# A minibinder on the helical face of a histidine-containing phosphotransfer protein

The surface covered by this binder is a largely helical face of a histidine-containing phosphotransfer protein from the grass family, Poaceae. Leucine, valine and phenylalanine side chains lie there among acidic and polar groups, along with a stretch rich in glycine and serine. The binder, 63 residues long, initially meets it with its first and third helices.

Target sequence: MAAAALREQLNALLSSMFSQGLVDEQFQQLQMLQDEGGTPGFVAEVVTLFCDDAERIIAEIATLLEQPIVNFDKVDAYVHQLKGSSASVGAQKVKFTCMQFRQLCQEKSRDGCLMALAVVRNDFYDLRNKFQTMLQVVPYLFFLVFDLQIITTYKVMIDNVCVSCNLKITTLVFLLLKFITRYIMARSYAGSF

Starting binder sequence: MSSSSSSEKRQRQLERAQRLARLYTGNDDDDDDDDDDDDDYGSSRFSKKIAAQIARIIARLSQ

The two are predicted to dock like this:
């Protein structure tokens, strides 16, 4: 009942991400690898690592573009790395924007690269926000399905990690998914999303 | 038939895992590209971590 509503909400979010072109069939391949019962939390780990890496790369590009003399070869190398990471997780929109960014690096236009960085940043933040929403729904679904003892144990673990790590929510969701998904799969939830 | 084969599902998952592993481990050596090639997935720490996860999946599916 409540679990069915959350599953519908998750499916609607995923459908919107595909229809908006934020993710492509490569992302679907990652979901399929997770769904067949062997790899709880795999997608959560992949998207968390991608988002952390992409934020670092975007910050490095911004730093390079702020220099009085811009090293466009180094900017291009970071953009290429972000393009590769985006392709590997199926982040189609970010990948496409990175391809356009690389053309501006070849033109050695500081202003062109600053505009392209703003577009990449916006596309990435849209994707990251949707990934964060996707990853947060699973704990509520788990909370609604499992008994109080198990939920209390994971709540204590989440609180301790939040205090210790000064709030990396994506890391917490990843850890929670690793423990919870094994329990869900033991109860015959196949985990297909 | 849909109930037919956990062996067929396992084989499909193994093939998928192997294909994905190539994206994160083997392709980045020949594809540092000076052009628009998409197959530079991964000299990064991100790629290595994902490749390690996929390698574990492959090992389990190969049992």
């Amino acid at each position: 009942m409540a679990a069915a509503a959350l599953r519908e909400q998750l499916n609607a979010l995923l459908s919107s991400m595909f229809s908006q072109g934020l993710v492509d069939e490569q992302f679907q391949q990652l979901q399929m690898l997770q769904d067949e019962g062997g790899t709880p939390g795999f997608v959560a780990e992949v998207v968390t690592l991608f988002c952390d890496d992409a934020e670092r790369i975007i910050a490095e590009i911004a730093t390079l573009l702020e220099q009085p003399i811009v090293n466009f070869d180094k900017v291009d190398a970071y953009v290429h790395q972000l393009k590769g990471s985006s392709a590997s997780v199926g982040a189609q929109k970010v990948k496409f924007t990175c391809m356009q960014f690389r053309q501006l690096c070849q033109e050695k236009s500081r202003d062109g690269c600053l505009m392209a960085l703003a577009v990449v940043r916006n596309d990435f933040y849209d994707l990251r926000n949707k990934f964060q929403t996707m990853l947060q729904v699973v704990p509520y679904l788990f909370f609604l399905v499992f008994d109080l003892q198990i939920i209390t144990t994971y709540k204590v673990m989440i609180d301790n990690v939040c205090v210790s790590c000064n709030l990396k929510i994506t890391t917490l969701v990843f850890l929670l998914l690793k423990f919870i998904t094994r329990y869900i799969m033991a109860r015959s939830y196949a985990g297909s999303f | 038939m849909s109930s037919s084969s956990s062996s067929e599902k396992r084989q499909r998952q193994l093939e998928r895992a192997q294909r994905l592993a190539r994206l994160y481990t083997g392709n980045d050596d020949d594809d540092d590209d000076d052009d628009d090639d998409d197959d530079d997935y991964g000299s990064s720490r991100f790629s290595k971590k994902i490749a390690a996860q996929i390698a574990r999946i492959i090992a389990r599916l190969s049992q």

Binder helix 1 lies along target Gln29, Leu30, Met32 and Leu33 and reaches Ser88. Helix 3 covers target Phe42, Glu45, Val46, Leu49 and their neighbours. All structures and changes in binding described here are computed, and none has been checked by experiment. Each variant is built from the running best and compared with it.

## 1. A21L + D35P

A21L + D35P gives a predicted gain over the starting design and becomes the running best. Binder position 21 lies in helix 1 and position 35 in a loop, and neither holds a lasting contact with the target before or after. Proline may restrict the loop and leucine may support the binder's own fold, but the contacts do not explain the result.

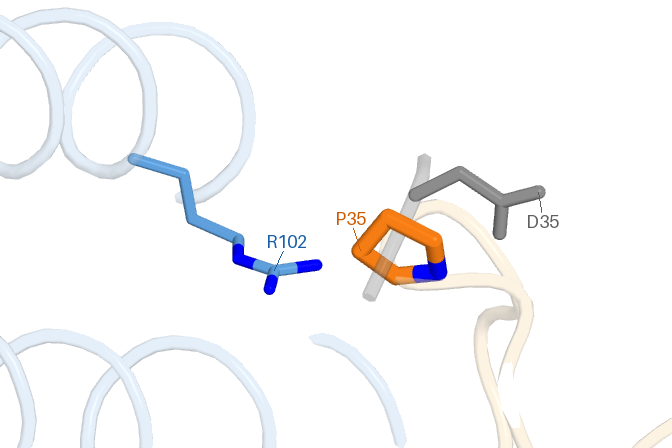
D35P near target Arg102, with the old side chain in gray, the new one in orange and the target in blue. In every panel, a dashed line is a polar contact in that particular model; the text follows the consensus of the predictions, so the two can differ.

## 2. Y24N + Y41L

With Y24N + Y41L, predicted affinity is essentially unchanged, and the pair is not kept. In helix 1, binder Tyr24 rests against target Ser88 and hydrogen-bonds to its backbone, whereas the smaller Asn24 offers that serine only a hydrogen bond. In helix 2, Leu41 reaches target Ala77, where Tyr41 had no regular partner. The binder shifts, and its Phe46 adds contact with target Val46 and Ser88, so gains and losses may cancel.

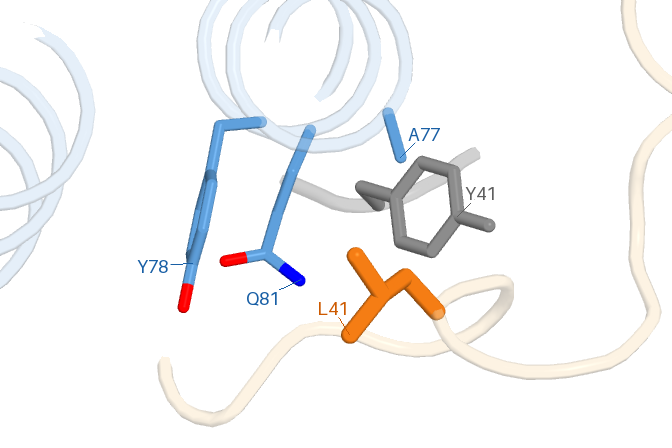
Y41L with target Ala77, Tyr78 and Gln81, the old binder superimposed on the new pose.

## 3. Q13Y + L20A

The predicted effect of Q13Y + L20A is strongly negative, and the running best stands. The variant cannot be placed reliably on the target, so only the old helix 1 contacts offer clues. Binder Gln13 hydrogen-bonds to the backbone of target Met32 and Glu36, while Leu20 lies against target Leu30 and Leu33. Alanine probably leaves those leucines poorly covered, and tyrosine may be too bulky for the glutamine's place. Either could be responsible.

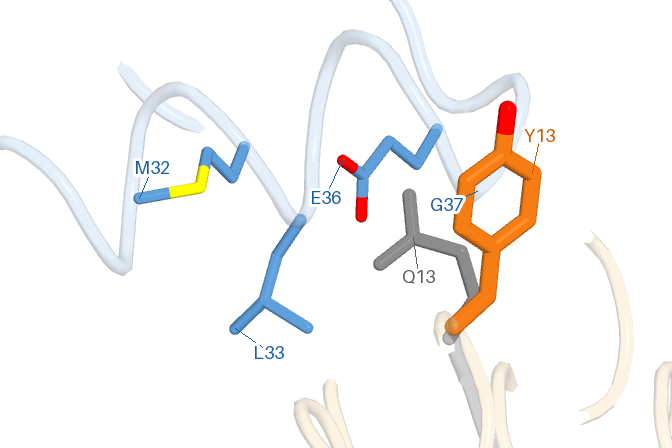
Q13Y with target Met32, Leu33, Glu36 and Gly37.

## 4. R16I + Q53R

Predicted affinity rises with R16I + Q53R, and both substitutions are carried forward. In helix 3, binder Gln53 touches target Phe42 and hydrogen-bonds to Glu45. Arg53 keeps the ring contact, forms a salt bridge with Glu45 and reaches the backbone of target Pro40. A long chain with a positive tip suits an aromatic ring lying beside an acid.

In helix 1, Ile16 gives up the arginine's hydrogen bond to target Gln29 and salt bridge to Glu36, and simply nestles against Gln29 and Met32. Binder Gln13 and Ile57 also lose some packing. The new bonds at position 53 plausibly outweigh these losses, though neither substitution is tested alone.

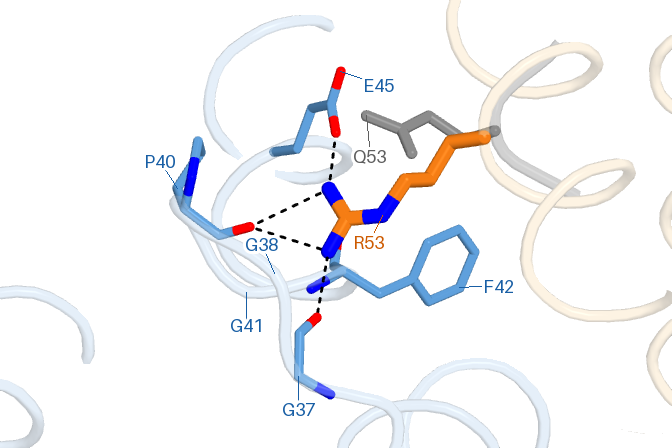
Q53R among target residues including Pro40, Phe42 and Glu45.

## 5. A17I + L20S + R53T

A17I + L20S + R53T brings a large predicted loss and is discarded. No dependable bound structure emerges. In the running best, binder Ala17 and Leu20 both meet target Leu33, so isoleucine might crowd that spot while serine puts a hydroxyl against a nonpolar surface. Thr53 is short and uncharged and cannot reproduce the salt bridge to target Glu45. The three effects cannot be separated.

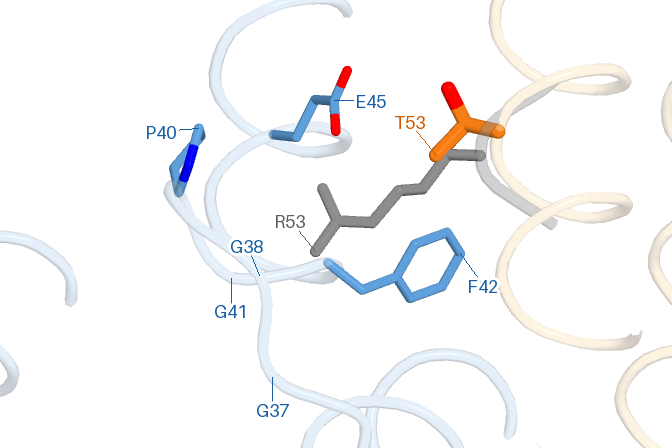
R53T with target Pro40, Phe42 and Glu45, the variant superimposed on the earlier design's pose.

## 6. R53K + R60V + L61F

The modelled interaction gets weaker with R53K + R60V + L61F, so none of these helix 3 substitutions is retained. Binder Lys53 preserves the salt bridge to target Glu45 but loses Phe42 and the Pro40 backbone, which suggests that charge supplies only part of what arginine offers. Near the helix end, Val60 drops a glancing contact with target Gly37, and Phe61 merely grazes target Leu33. Extra packing by binder Ile50 and Ile57 apparently does not compensate.

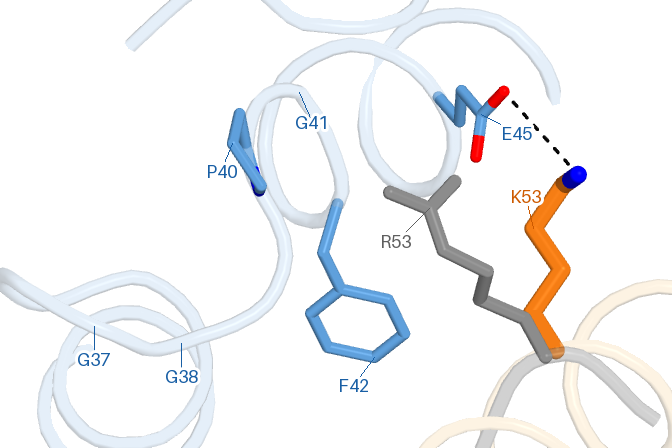
R53K beside target Pro40, Gly41, Phe42 and Glu45.

## 7. D40Y + R53K

D40Y + R53K ranks about level with the running best, which stays in place. In a shifted pose, binder Lys53 again lacks the bond to target Pro40, but this time it keeps both Phe42 and the Glu45 salt bridge. In helix 2, Tyr40 lies against target His80 and Gln81, where Asp40 had no stable contact, and binder Ile50 picks up target Leu49. Lysine may be adequate when it reaches the ring, or the added packing may conceal its cost.

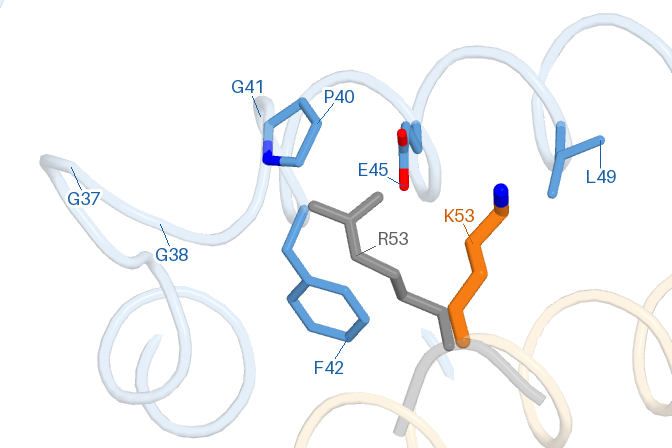
R53K with target residues including Phe42, Glu45 and Leu49.

## 8. L23V + D40E

The predicted effect of L23V + D40E is neutral, and neither substitution is adopted. Both preserve the chemical character of the side chain. In helix 1, binder Val23 touches target Ser88 as leucine did, while Glu40 stays as unengaged as Asp40. Elsewhere, the additions include a salt bridge from binder Asp34 to target Arg102, and binder Tyr24 loses a hydrogen bond to target Ser88, with no evident net benefit.

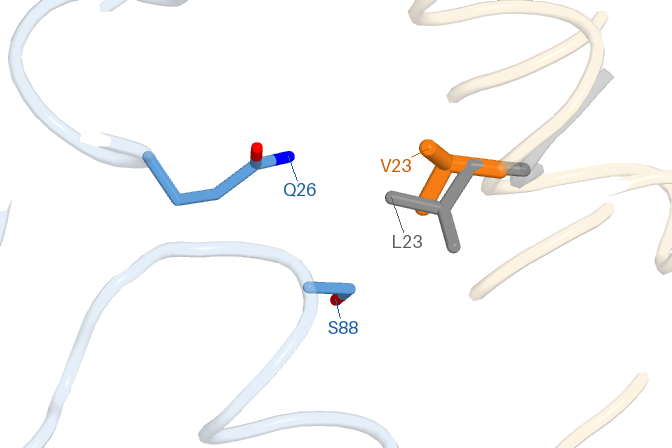
L23V with target Gln26 and Ser88.

## 9. R19T + D40G

R19T + D40G leaves predicted affinity about where it was, and the running best is unchanged. From helix 1, binder Arg19 hydrogen-bonds to target Gln26 and Gln29, and the shorter Thr19 engages neither. Gly40 makes no lasting contact, while binder Arg53 adds packing against target Glu45. The bonds from Arg19 seem dispensable here, perhaps because water can satisfy the glutamines about as well.

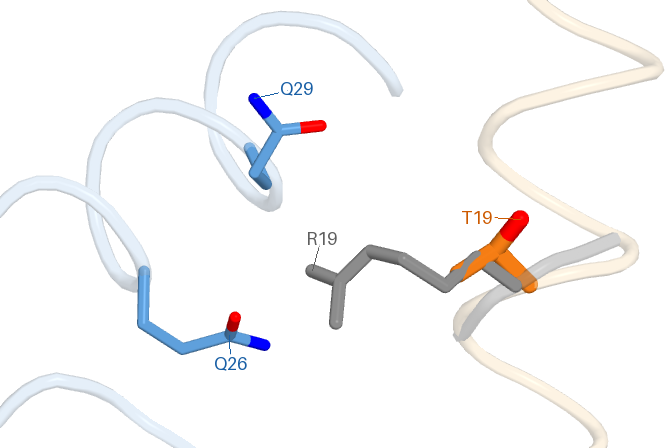
R19T with target Gln26 and Gln29.

## 10. R53K + I57L

A predicted loss follows R53K + I57L, and the pair is dropped. Binder Lys53 keeps the salt bridge to target Glu45 but leaves Pro40 and Phe42 for Leu49. One helical turn away, Leu57 meets target Leu33 instead of Phe42. The binder moves, and its Leu23 and Tyr24 each lose an interaction with target Ser88. Both new side chains abandon Phe42, so poorer coverage of that ring is a reasonable explanation.

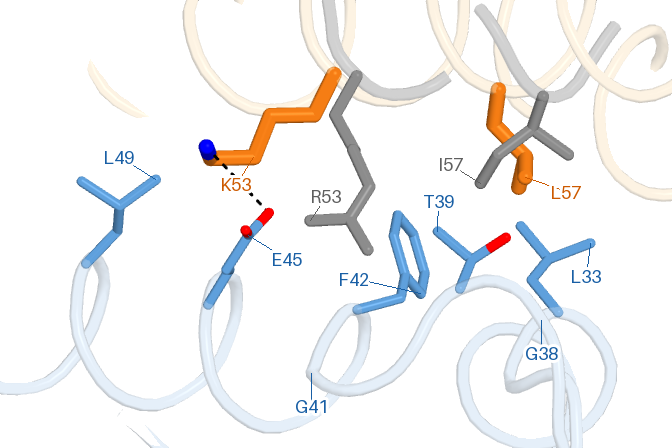
R53K + I57L with target Leu33, Phe42, Glu45 and Leu49.

## 11. I16H + D38N + L61R

Predicted affinity falls with I16H + D38N + L61R, and the variant is set aside. Binder His16 retains the isoleucine's contacts with target Gln29 and Met32, adds Leu33 and hydrogen-bonds to Gln29. Arg61 bonds to the backbone of target Gly37, where Leu61 had no partner, and position 38 remains unengaged.

However, the pose changes: binder Ala17 leaves target Leu33, and Leu23 and Tyr24 again lose interactions with target Ser88. New hydrogen bonds must repay the cost of shedding water, and these may be worth less than the contacts displaced along helix 1.

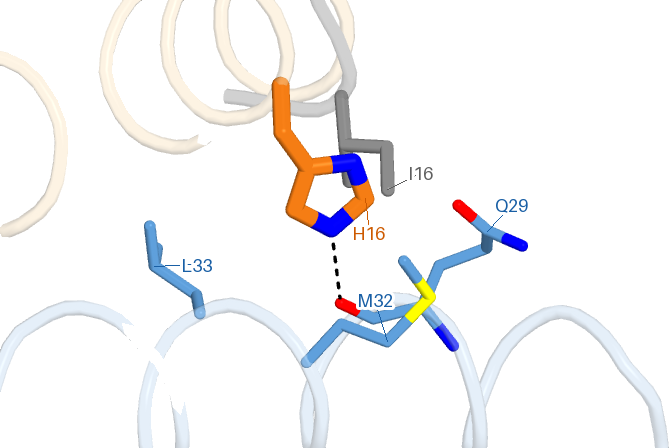
I16H with target Gln29, Met32 and Leu33.

## 12. K9G + I50F + R53Y

K9G + I50F + R53Y ranks far worse and goes no further. Its position on the target is too uncertain to assign new contacts. Binder Ile50, in helix 3, normally sits against target Val46, where a phenyl ring may not fit. Tyr53 removes the charge that pairs with target Glu45. Binder Lys9 has no regular target partner, but glycine there could destabilize helix 1. Any of these may contribute.

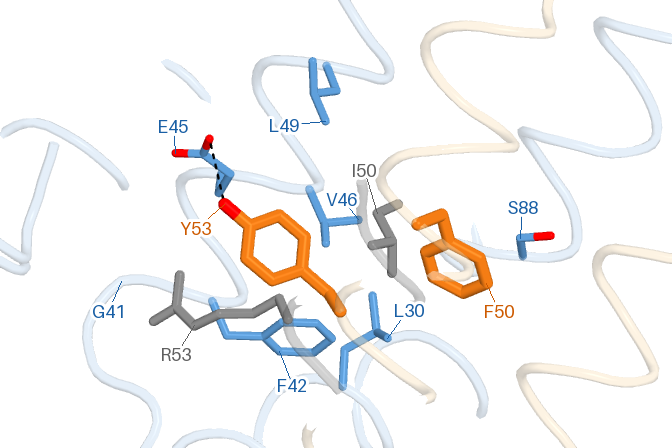
I50F + R53Y with target residues including Phe42, Glu45, Val46 and Leu49.

## 13. R19L + R53M

For R19L + R53M the predicted effect is negative, and the running best keeps both arginines. Binder Met53 lies against target Phe42 and Glu45 but forms neither the salt bridge nor the bond to Pro40. Leu19 loses the hydrogen bonds to target Gln26 and Gln29. Because variant 9 tolerates losing those same bonds, position 53 is the likelier cause, suggesting that packing alone is insufficient there.

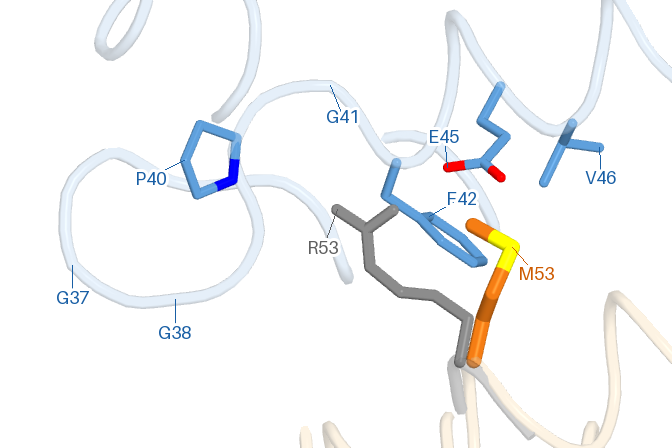
R53M with target Pro40, Phe42, Glu45 and Val46.

## 14. K9Q + L61I

The modelled interaction is about as strong with K9Q + L61I as without, and the pair is not carried forward. These binder positions, in helices 1 and 3, have no persistent target contact in either form. Binder Asp36 gains contact with target His80 and a salt bridge to Arg102. As in variant 8, a new ion pair with that arginine comes without a clear predicted gain.

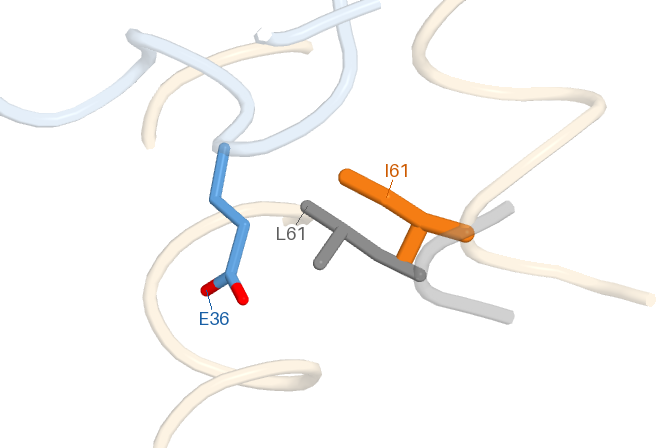
L61I with target Glu36.

## 15. Q13A + Y41F + K49R

With Q13A + Y41F + K49R the modelled interaction gets stronger, and the variant becomes the running best. Binder Phe41 settles against target Gly84, Ser85 and Ser88, which Tyr41 did not engage. Such small residues let a ring approach the helix closely, perhaps more easily without a hydroxyl to accommodate.

Binder Ala13 trades a hydrogen bond to the backbone of target Met32 for packing against Glu36, and neighbouring binder Arg12 now forms a salt bridge with that glutamate. Arg49 touches target Leu49 as lysine did. Binder Arg53 loses its bond to target Pro40, which therefore appears nonessential. The ring contact and the new salt bridge are both plausible contributors, but no substitution can take sole credit.

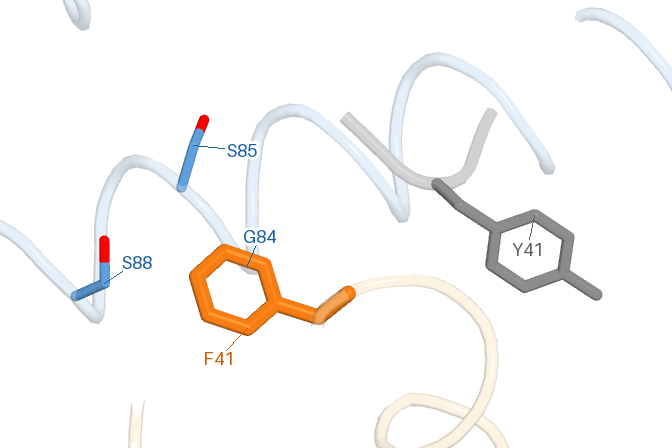
Y41F with target Gly84, Ser85 and Ser88, the old binder superimposed on the new pose.

## The final design

Variant 15 is the best overall and ranks far better than the start, with a confidently predicted interface. It carries Q13A + R16I + A21L + D35P + Y41F + K49R + Q53R, accumulated from variants 1, 4 and 15.

Final binder sequence: MSSSSSSEKRQRALEIAQRLLRLYTGNDDDDDDDPDDDDDFGSSRFSKRIAARIARIIARLSQ

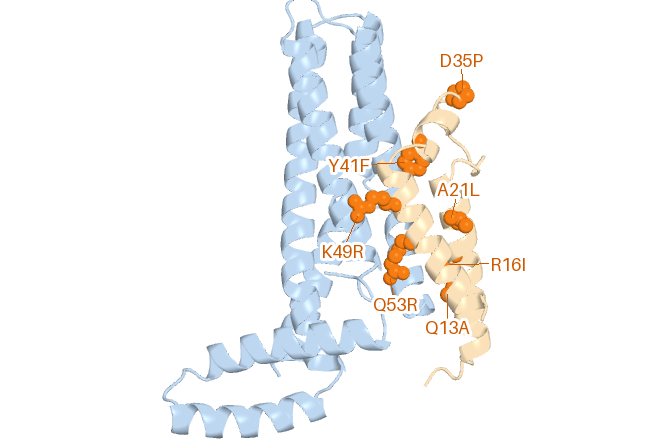
The whole final complex, with the target in pale blue, the binder in pale orange and the side chains that differ from the start as orange spheres.

## What this target wants from a binder

The predictions favor a closely fitted nonpolar core. On helix 1, binder Ile16, Ala17 and Leu20 together cover target Leu30, Met32 and Leu33. On helix 3, binder Phe46 meets target Leu49, Phe50 and Val89, Ile50 meets Val46, and Ile54 and Ile57 meet Phe42. Phe46 and Ile54 are never substituted, so their value is inferred from contacts alone.

At binder position 53, the predictions favor a long, positive side chain that both touches target Phe42 and pairs with Glu45, which arginine does more consistently than lysine. With less certainty, they support phenylalanine at binder position 41 over the target's glycine and serine stretch, and a small residue at 13 beside an Arg12 that pairs with target Glu36. Binder Leu23 and Tyr24 complete the cover of target Ser88, while positions 19 and 40 appear relatively tolerant.

The changes to avoid are those that accompany the largest predicted losses, although each occurs only in combination: shrinking binder Leu20, adding bulk at positions 13, 17 or 50, putting glycine into helix 1 and removing the charge at 53. Overall, the predictions favor preserving the fit over target Leu33 and Phe42 ahead of adding polar contacts at the rim.